User: The target is an RNase H family protein from Solanum, possibly a single domain of it, and the binder is a 93-residue minibinder.

Target sequence: MEVMKNFTESQDKRIGSSIEKMGDRDRSDVRGQVYSILESPVFELYTTEQRIKAAMILCKDDKKMELFLRMGEHDRQTMMWMAVHDKL

Starting binder: SEAEIGAELYAIAREAKAILDDLIDQIAASKSKKEKKELLKEGEAVIKEGKAALKEVAKENGLDPNSSSRYKLLEAIFDDVGENFVEKAKALI

Here is the predicted structure of the unmutated complex.
């Protein structure tokens, strides 16, 4: 199915392009994505203060944001714990 | 599956945290220092029982609590939950 293949390729390119183009506005959008993930149910055991601290640590480093957005769920949980505990 | 085991462990921690959050609300509403201290002790028991339940369920599902990175991470997160409860409770007393 040509349409389904093009859709899948477009989603993959969009994720990669978002990470690769880190201008001021694009960086703001990526930071919103990071914080949105940190507010998901996966992180409900953390306090709001812990989520904000992790967001600040992750969002000030483009490489950390890139890794976090590409990680699987268990790795994101590990990276969140490390951020909260100053191990990044 | 490890994902299903992780979800079961996470659910136990969520239940314990919900009980602790309710205990914080009760401590905040109490006008008795004696009652506040009793509620703190109840929360400490919930933390201990929750941690024991996490370990038991992990073992039942084949996760060695001494070597499983998935279990160790959740235990560390739950330790934070417990520490946050005790800190908040003591501040209200």
């Amino acid at each position: 199915m040509e349409v389904m293949k093009n859709f899948t390729e477009s989603q993959d390119k969009r994720i990669g392009s978002s990470i690769e183009k880190m201008g001021d506005r694009d960086r703001s959008d990526v930071r919103g994505q990071v914080y949105s993930i940190l507010e998901s149910p996966v992180f409900e055991l953390y306090t709001t203060e812990q989520r904000i601290k992790a967001a600040m640590i992750l969002c000030k480093d483009d490489k950390k944001m890139e890794l976090f957005l590409r990680m699987g769920e268990h790795d994101r949980q590990t990276m969140m714990w490390m951020a909260v505990h100053d191990k990044l | 599956s490890e994902a299903e085991i992780g979800a079961e462990l996470y659910a136990i921690a969520r239940e314990a945290k919900a009980i602790l959050d309710d205990l914080i609300d009760q401590i905040a509403a109490s006008k008795s220092k004696k009652e506040k201290k009793e509620l703190l002790k109840e929360g400490e028991a919930v933390i201990k029982e929750g941690k024991a339940a996490l370990k038991e369920v992990a073992k039942e599902n084949g996760l060695d609590p001494n070597s499983s990175s998935r279990y160790k991470l959740l235990e560390a997160i739950f330790d934070d939950v417990g520490e946050n409860f005790v800190e908040k409770a003591k501040a209200l007393i």

What does the site look like?

Reply: Every structure and binding effect here is a computed prediction, with no measurement behind it. The site joins a target loop, including E44, L45 and Y46, to a helical surface bearing H74, Q77, T78, W81 and H85.

Binder helix 1 faces the loop: Y10 hydrogen-bonds to its backbone, R14 forms a salt bridge with target E44, and A13 and K17 lie against target L45. On binder helix 3, I77 and V81 also meet that leucine, while R70, L73, A76 and D80 follow the helical surface. Each mutant is compared with the baseline, the best design so far.

User: What does A13M+R70H+A76N do?

Reply: It ranks lower, so the starting design remains the baseline. The three binder positions still touch target L45, H74 and W81, respectively. Binder D80 gains a hydrogen bond to target W81, but binder I77 loses target Y46. Larger side chains replacing the alanines may disturb the fit.

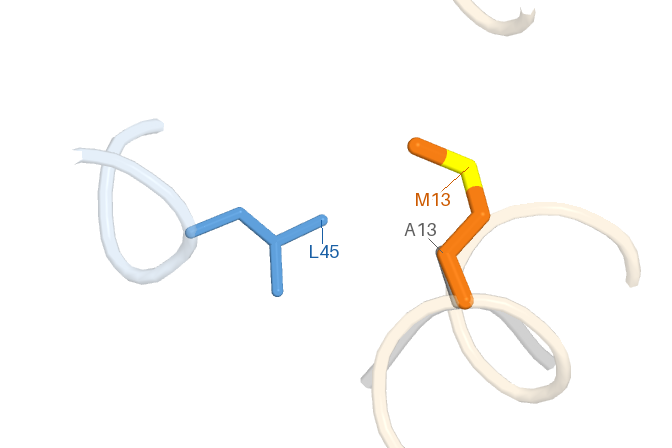
Binder A13M near target L45, with the old side chain gray, the new one orange and target residues blue. Each close-up shows one of several predicted models, with close polar atoms joined by dashes; some don't hold up in repeat predictions, and the text doesn't count them.

User: What about L9I+Y10H+K41A?

Reply: Predicted binding is stronger, and this becomes the baseline. Of these positions, only 10 steadily touches the target. Its tyrosine hydrogen-bonds to the backbone of target P41, V42 and E44; the smaller histidine bonds only to E44 and still rests against L45. A compact polar ring may suit this loop, though the other changes could share the credit.

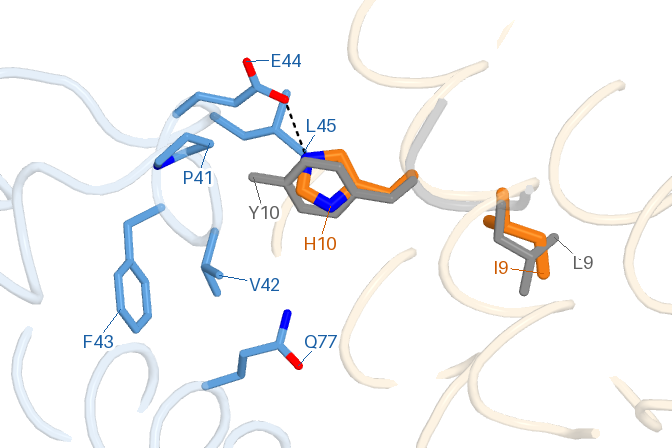
Binder Y10H and L9I beside target P41, V42, E44 and L45.

User: And A11G+L40I+D64T+I77V?

Reply: The predicted effect is positive, and all four changes carry forward. Binder V77, one carbon smaller than isoleucine, keeps the hydrophobic contact with target L45 and Y46, while the other three positions lie off the interface. Binder S69 gains a hydrogen bond to target H74, perhaps because helix 3 settles differently.

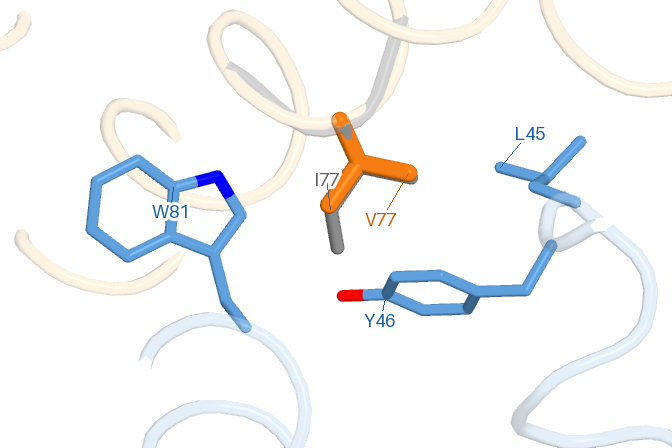
Binder I77V with target L45, Y46 and W81.

User: How does R14H+K17N+R70N fare?

Reply: It ranks far lower and is set aside. No reliable complex is predicted, so the new contacts are unknown. Long, positive side chains that reach target E44, L45 and H74 all become shorter and largely neutral, which plausibly costs the salt bridge and some packing.

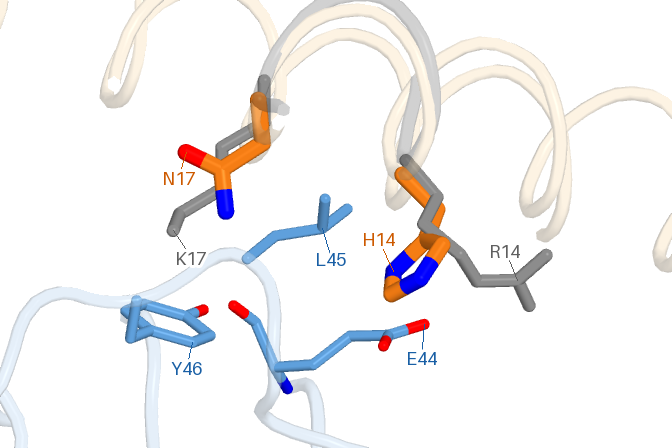
Binder R14H and K17N overlaid on the baseline pose, near target E44, L45 and Y46.

User: What happens with R14M+D80S+N84Y?

Reply: Predicted binding is much weaker, and the binder's placement is uncertain. Methionine cannot pair with the charge of target E44, and serine may be too short for the hydrogen bond binder D80 makes to target H85. Tyrosine adds bulk where binder N84 only grazes target T47. The baseline stands.

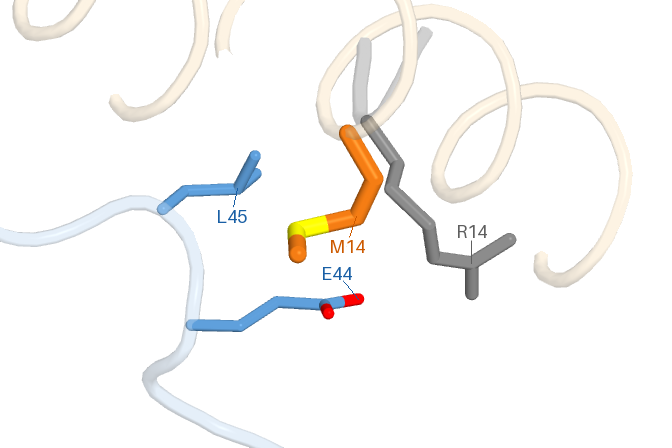
Binder R14M overlaid on the baseline pose, beside target E44 and L45.

User: What is the effect of E4P+G6I+E75I?

Reply: It is expected to help, and the mutant becomes the baseline. None of these positions holds a contact with the target before or after, although binder N84 gains a hydrogen bond to target Q50. The changes might adjust the binder's own helices, but the contacts do not establish a cause.

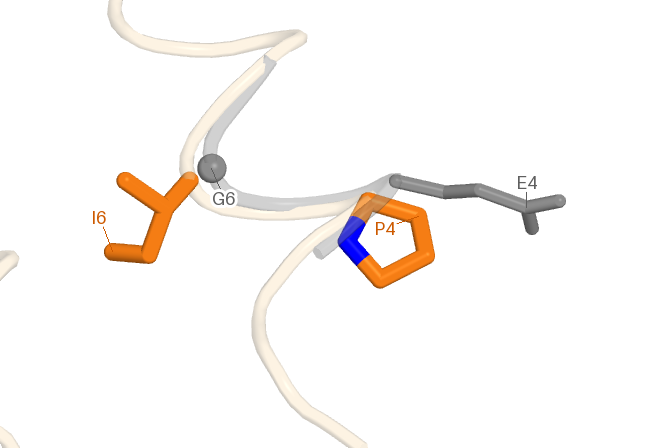
Binder E4P and G6I, with no target residue close enough to show.

User: And I5T+E15Q+K31T?

Reply: Predicted binding is about the same, so the baseline is kept. Neither the old nor the new residues maintain contact with the target, consistent with these positions tolerating such changes.

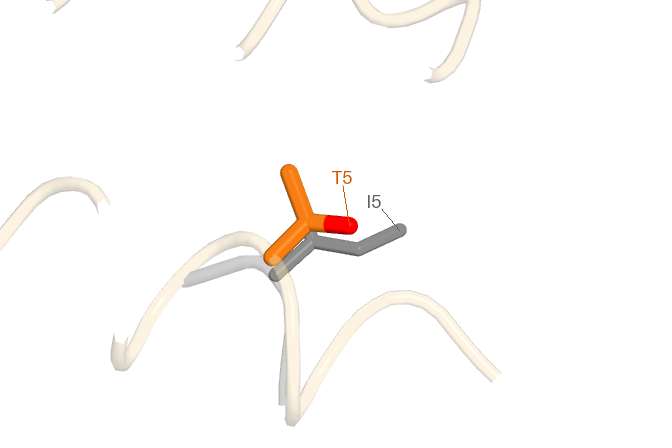
Binder I5T, with no target residue near enough to draw.

User: How about L73V+D80Q+V81P+N84D?

Reply: This is predicted to weaken binding greatly and is dropped. The binder adopts another pose, with none of the four positions engaging the target. In the baseline, binder L73 lies across target H74, Q77, T78 and W81, while binder D80, V81 and N84 reach target H85, L45 and Q50, respectively. Valine offers less hydrophobic reach, and proline may distort helix 3.

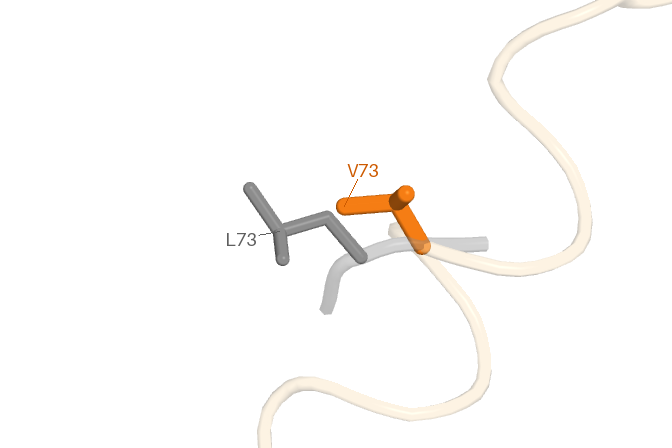
Binder L73V with the old binder laid onto the new pose, and no target residue within drawing range.

User: What does R14K+K17H+D80M give?

Reply: The predicted effect is strongly negative, with no dependable pose, and the baseline holds. Lysine keeps the charge facing target E44 but lacks arginine's broad hydrogen-bonding end. Histidine shortens the reach toward target L45, and methionine is a poor polar partner for target H85. Any of these could be responsible.

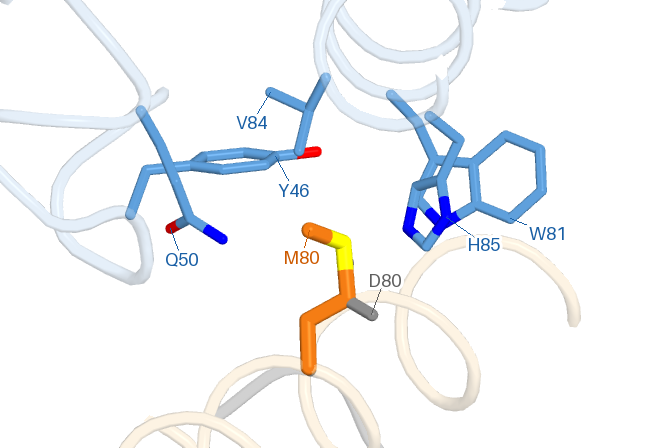
Binder D80M overlaid on the baseline pose, among target Y46, Q50, W81, V84 and H85.

User: What about A13I+S69R+L74M+D80R?

Reply: It is expected to hurt badly and is not kept. The complex is too uncertain to assign contacts. Large arginines replace the short hydrogen-bonding partners of target H74 and H85, and isoleucine adds bulk beside target L45, which binder L74 only brushes. Crowding is a possible explanation.

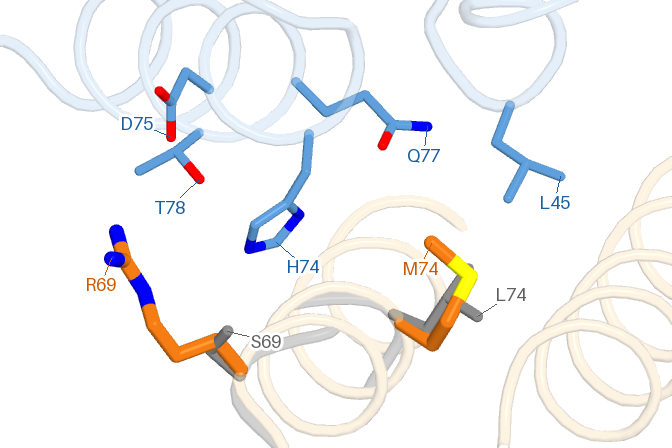
Binder S69R and L74M overlaid on the baseline pose, near target L45, H74, Q77 and T78.

User: And H10L+R14Y+R70Y+L73Y?

Reply: This mutant ranks far below the baseline, which stays. It has no convincing pose. Leucine and tyrosine cannot reproduce the hydrogen bond and salt bridge that binder H10 and R14 make with target E44, and the rings at 70 and 73 may fit poorly against the target helix.

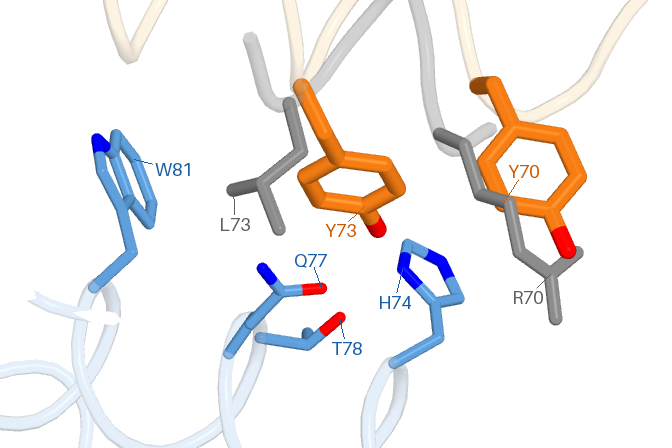
Binder L73Y and R70Y overlaid on the baseline pose, facing target H74, Q77, T78 and W81.

User: How does H10F+R70T+V77I compare?

Reply: Predicted binding is far weaker, so it is discarded. Binder F10 touches target E44 and L45, but its nonpolar ring gives up the hydrogen bond. Binder T70 hydrogen-bonds to target H74, while binder L73 loses touch with that residue; binder I77 keeps the valine's partners. The lost bond to E44 may contribute.

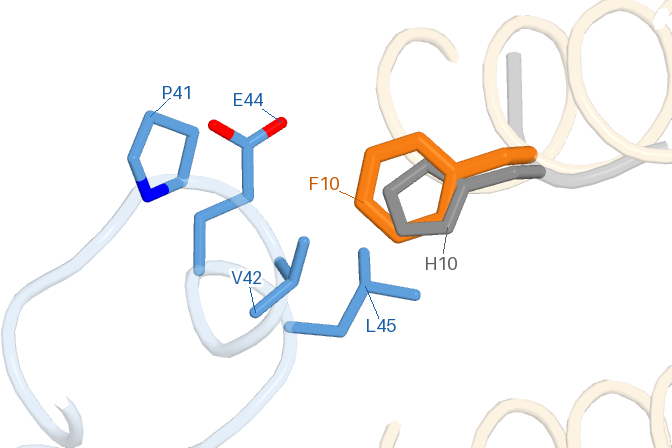
Binder H10F beside target P41, V42, E44 and L45.

User: What is predicted for H10G+L74V+D80P?

Reply: A large negative effect, with no trustworthy placement, leaving the baseline as it is. Glycine and proline remove the side chains that bond to target E44 and H85, and both tend to destabilize helices. Binder position 74 has only marginal contact with target L45 to lose.

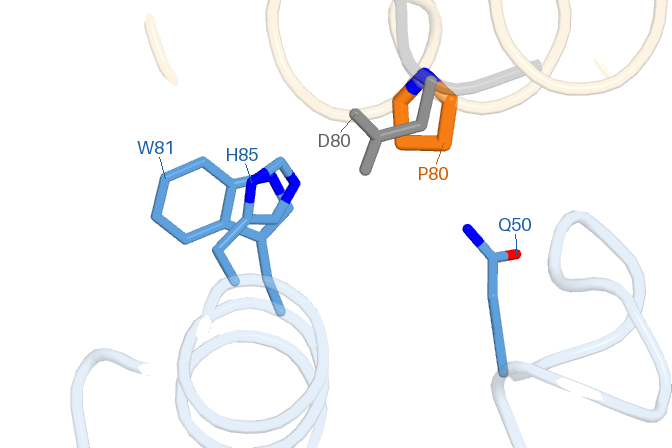
Binder D80P overlaid on the baseline pose, near target Q50, W81 and H85.

User: What about H10Q+A13G+S69A+V77I?

Reply: It ranks lower and does not carry forward. Binder Q10 keeps a hydrogen bond to target E44 and adds one to the P41 backbone, but leaves L45, which binder G13 scarcely reaches. Binder A69 cannot bond to target H74, and binder N84 loses its bond to target Q50. Binder I77 retains the valine's contacts. Thinner cover over L45 and the lost bonds may outweigh the gain.

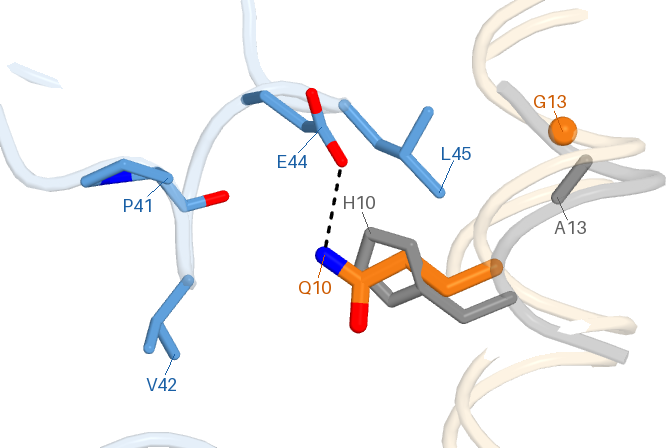
Binder H10Q and A13G with target P41, V42, E44 and L45.

User: And R14P+S69E+L73W+D80N?

Reply: These are predicted to weaken binding sharply and are left behind. No pose is credible. Proline removes the salt bridge to target E44 and may kink helix 1. Glutamate and tryptophan add bulk near target H74, and asparagine removes the negative charge facing target H85.

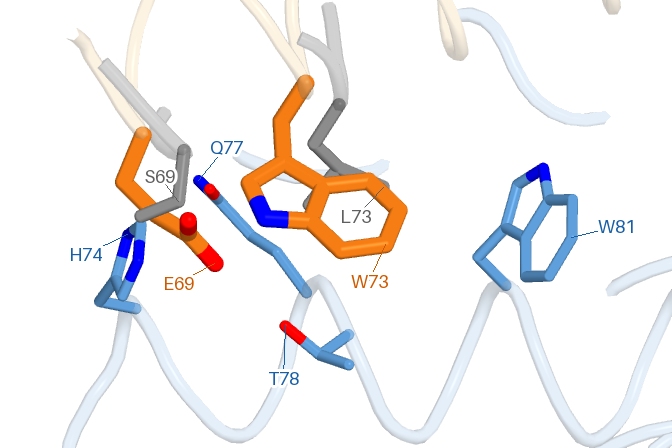
Binder L73W and S69E with target H74, Q77, T78 and W81.

User: How does H10M+R70H+D80E do?

Reply: It ranks much lower, and the baseline is unchanged. Binder M10 keeps target L45 but loses the bond to E44. Binder H70 adds a hydrogen bond to target Q77, and binder E80 touches target W81 while still bonding to H85. Binder K17 and V77 gain contact with target E44 and W81, respectively, but binder L73 loses target H74, and binder N84 loses target T47 and Q50. The new contacts apparently do not compensate.

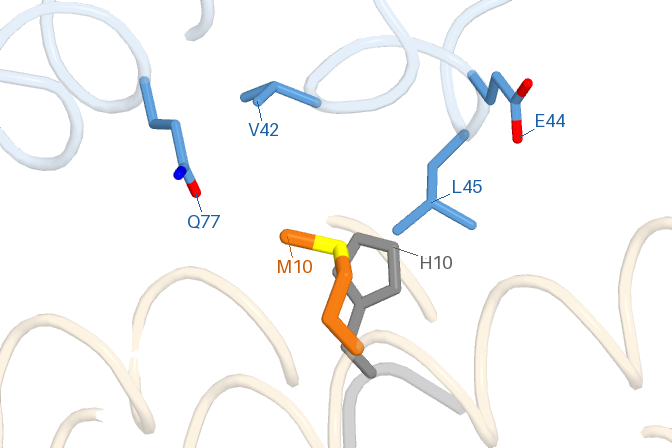
Binder H10M near target V42, E44, L45 and Q77.

User: What does A13E+R14N+D80W do?

Reply: It is expected to hurt severely, yields no reliable complex and is not adopted. Glutamate puts a negative charge by hydrophobic target L45 just as asparagine removes the positive partner of neighboring E44. Tryptophan may also crowd target H85.

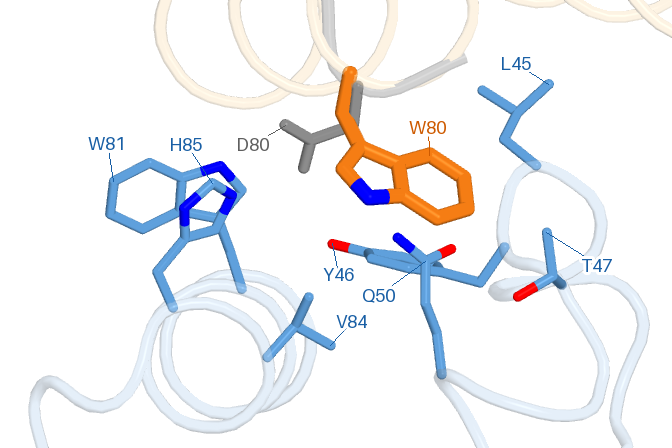
Binder D80W overlaid on the baseline pose, near target Y46, Q50, W81 and H85.

User: Which design is best overall?

Reply: It is the baseline combining L9I+Y10H+K41A, A11G+L40I+D64T+I77V and E4P+G6I+E75I. It ranks far higher than the start, and its interface is predicted with confidence.

Final binder: SEAPIIAEIHGIAREAKAILDDLIDQIAASKSKKEKKELIAEGEAVIKEGKAALKEVAKENGLTPNSSSRYKLLIAVFDDVGENFVEKAKALI

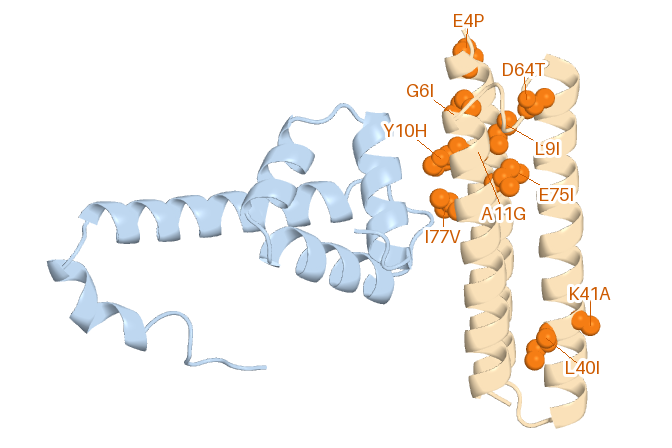
The whole final complex, with the target pale blue, the binder pale orange and side chains differing from the start as orange spheres.

User: What does this target want from a binder?

Reply: Because changes always come in groups, preferences at single positions are inferences. At target E44, the predictions favor a hydrogen-bonding histidine at binder position 10 and arginine at 14. Around target L45, they favor close nonpolar contact from binder A13, V77, V81 and the long chain of K17.

Along the target's helical surface, they favor binder L73 in the middle, a small A76 against target W81, and S69 and R70 beside target H74. Binder D80 and N84 supply short polar partners for target H85 and Q50.

The predictions argue against replacing binder R14, L73 or D80, since every mutant that does so ranks far lower, even with similar residues. They also disfavor losing binder R70, a nonpolar residue at 10, extra bulk at 13 or 69, and proline within the contacting stretches of helix. Positions away from the interface appear to leave the most room for change.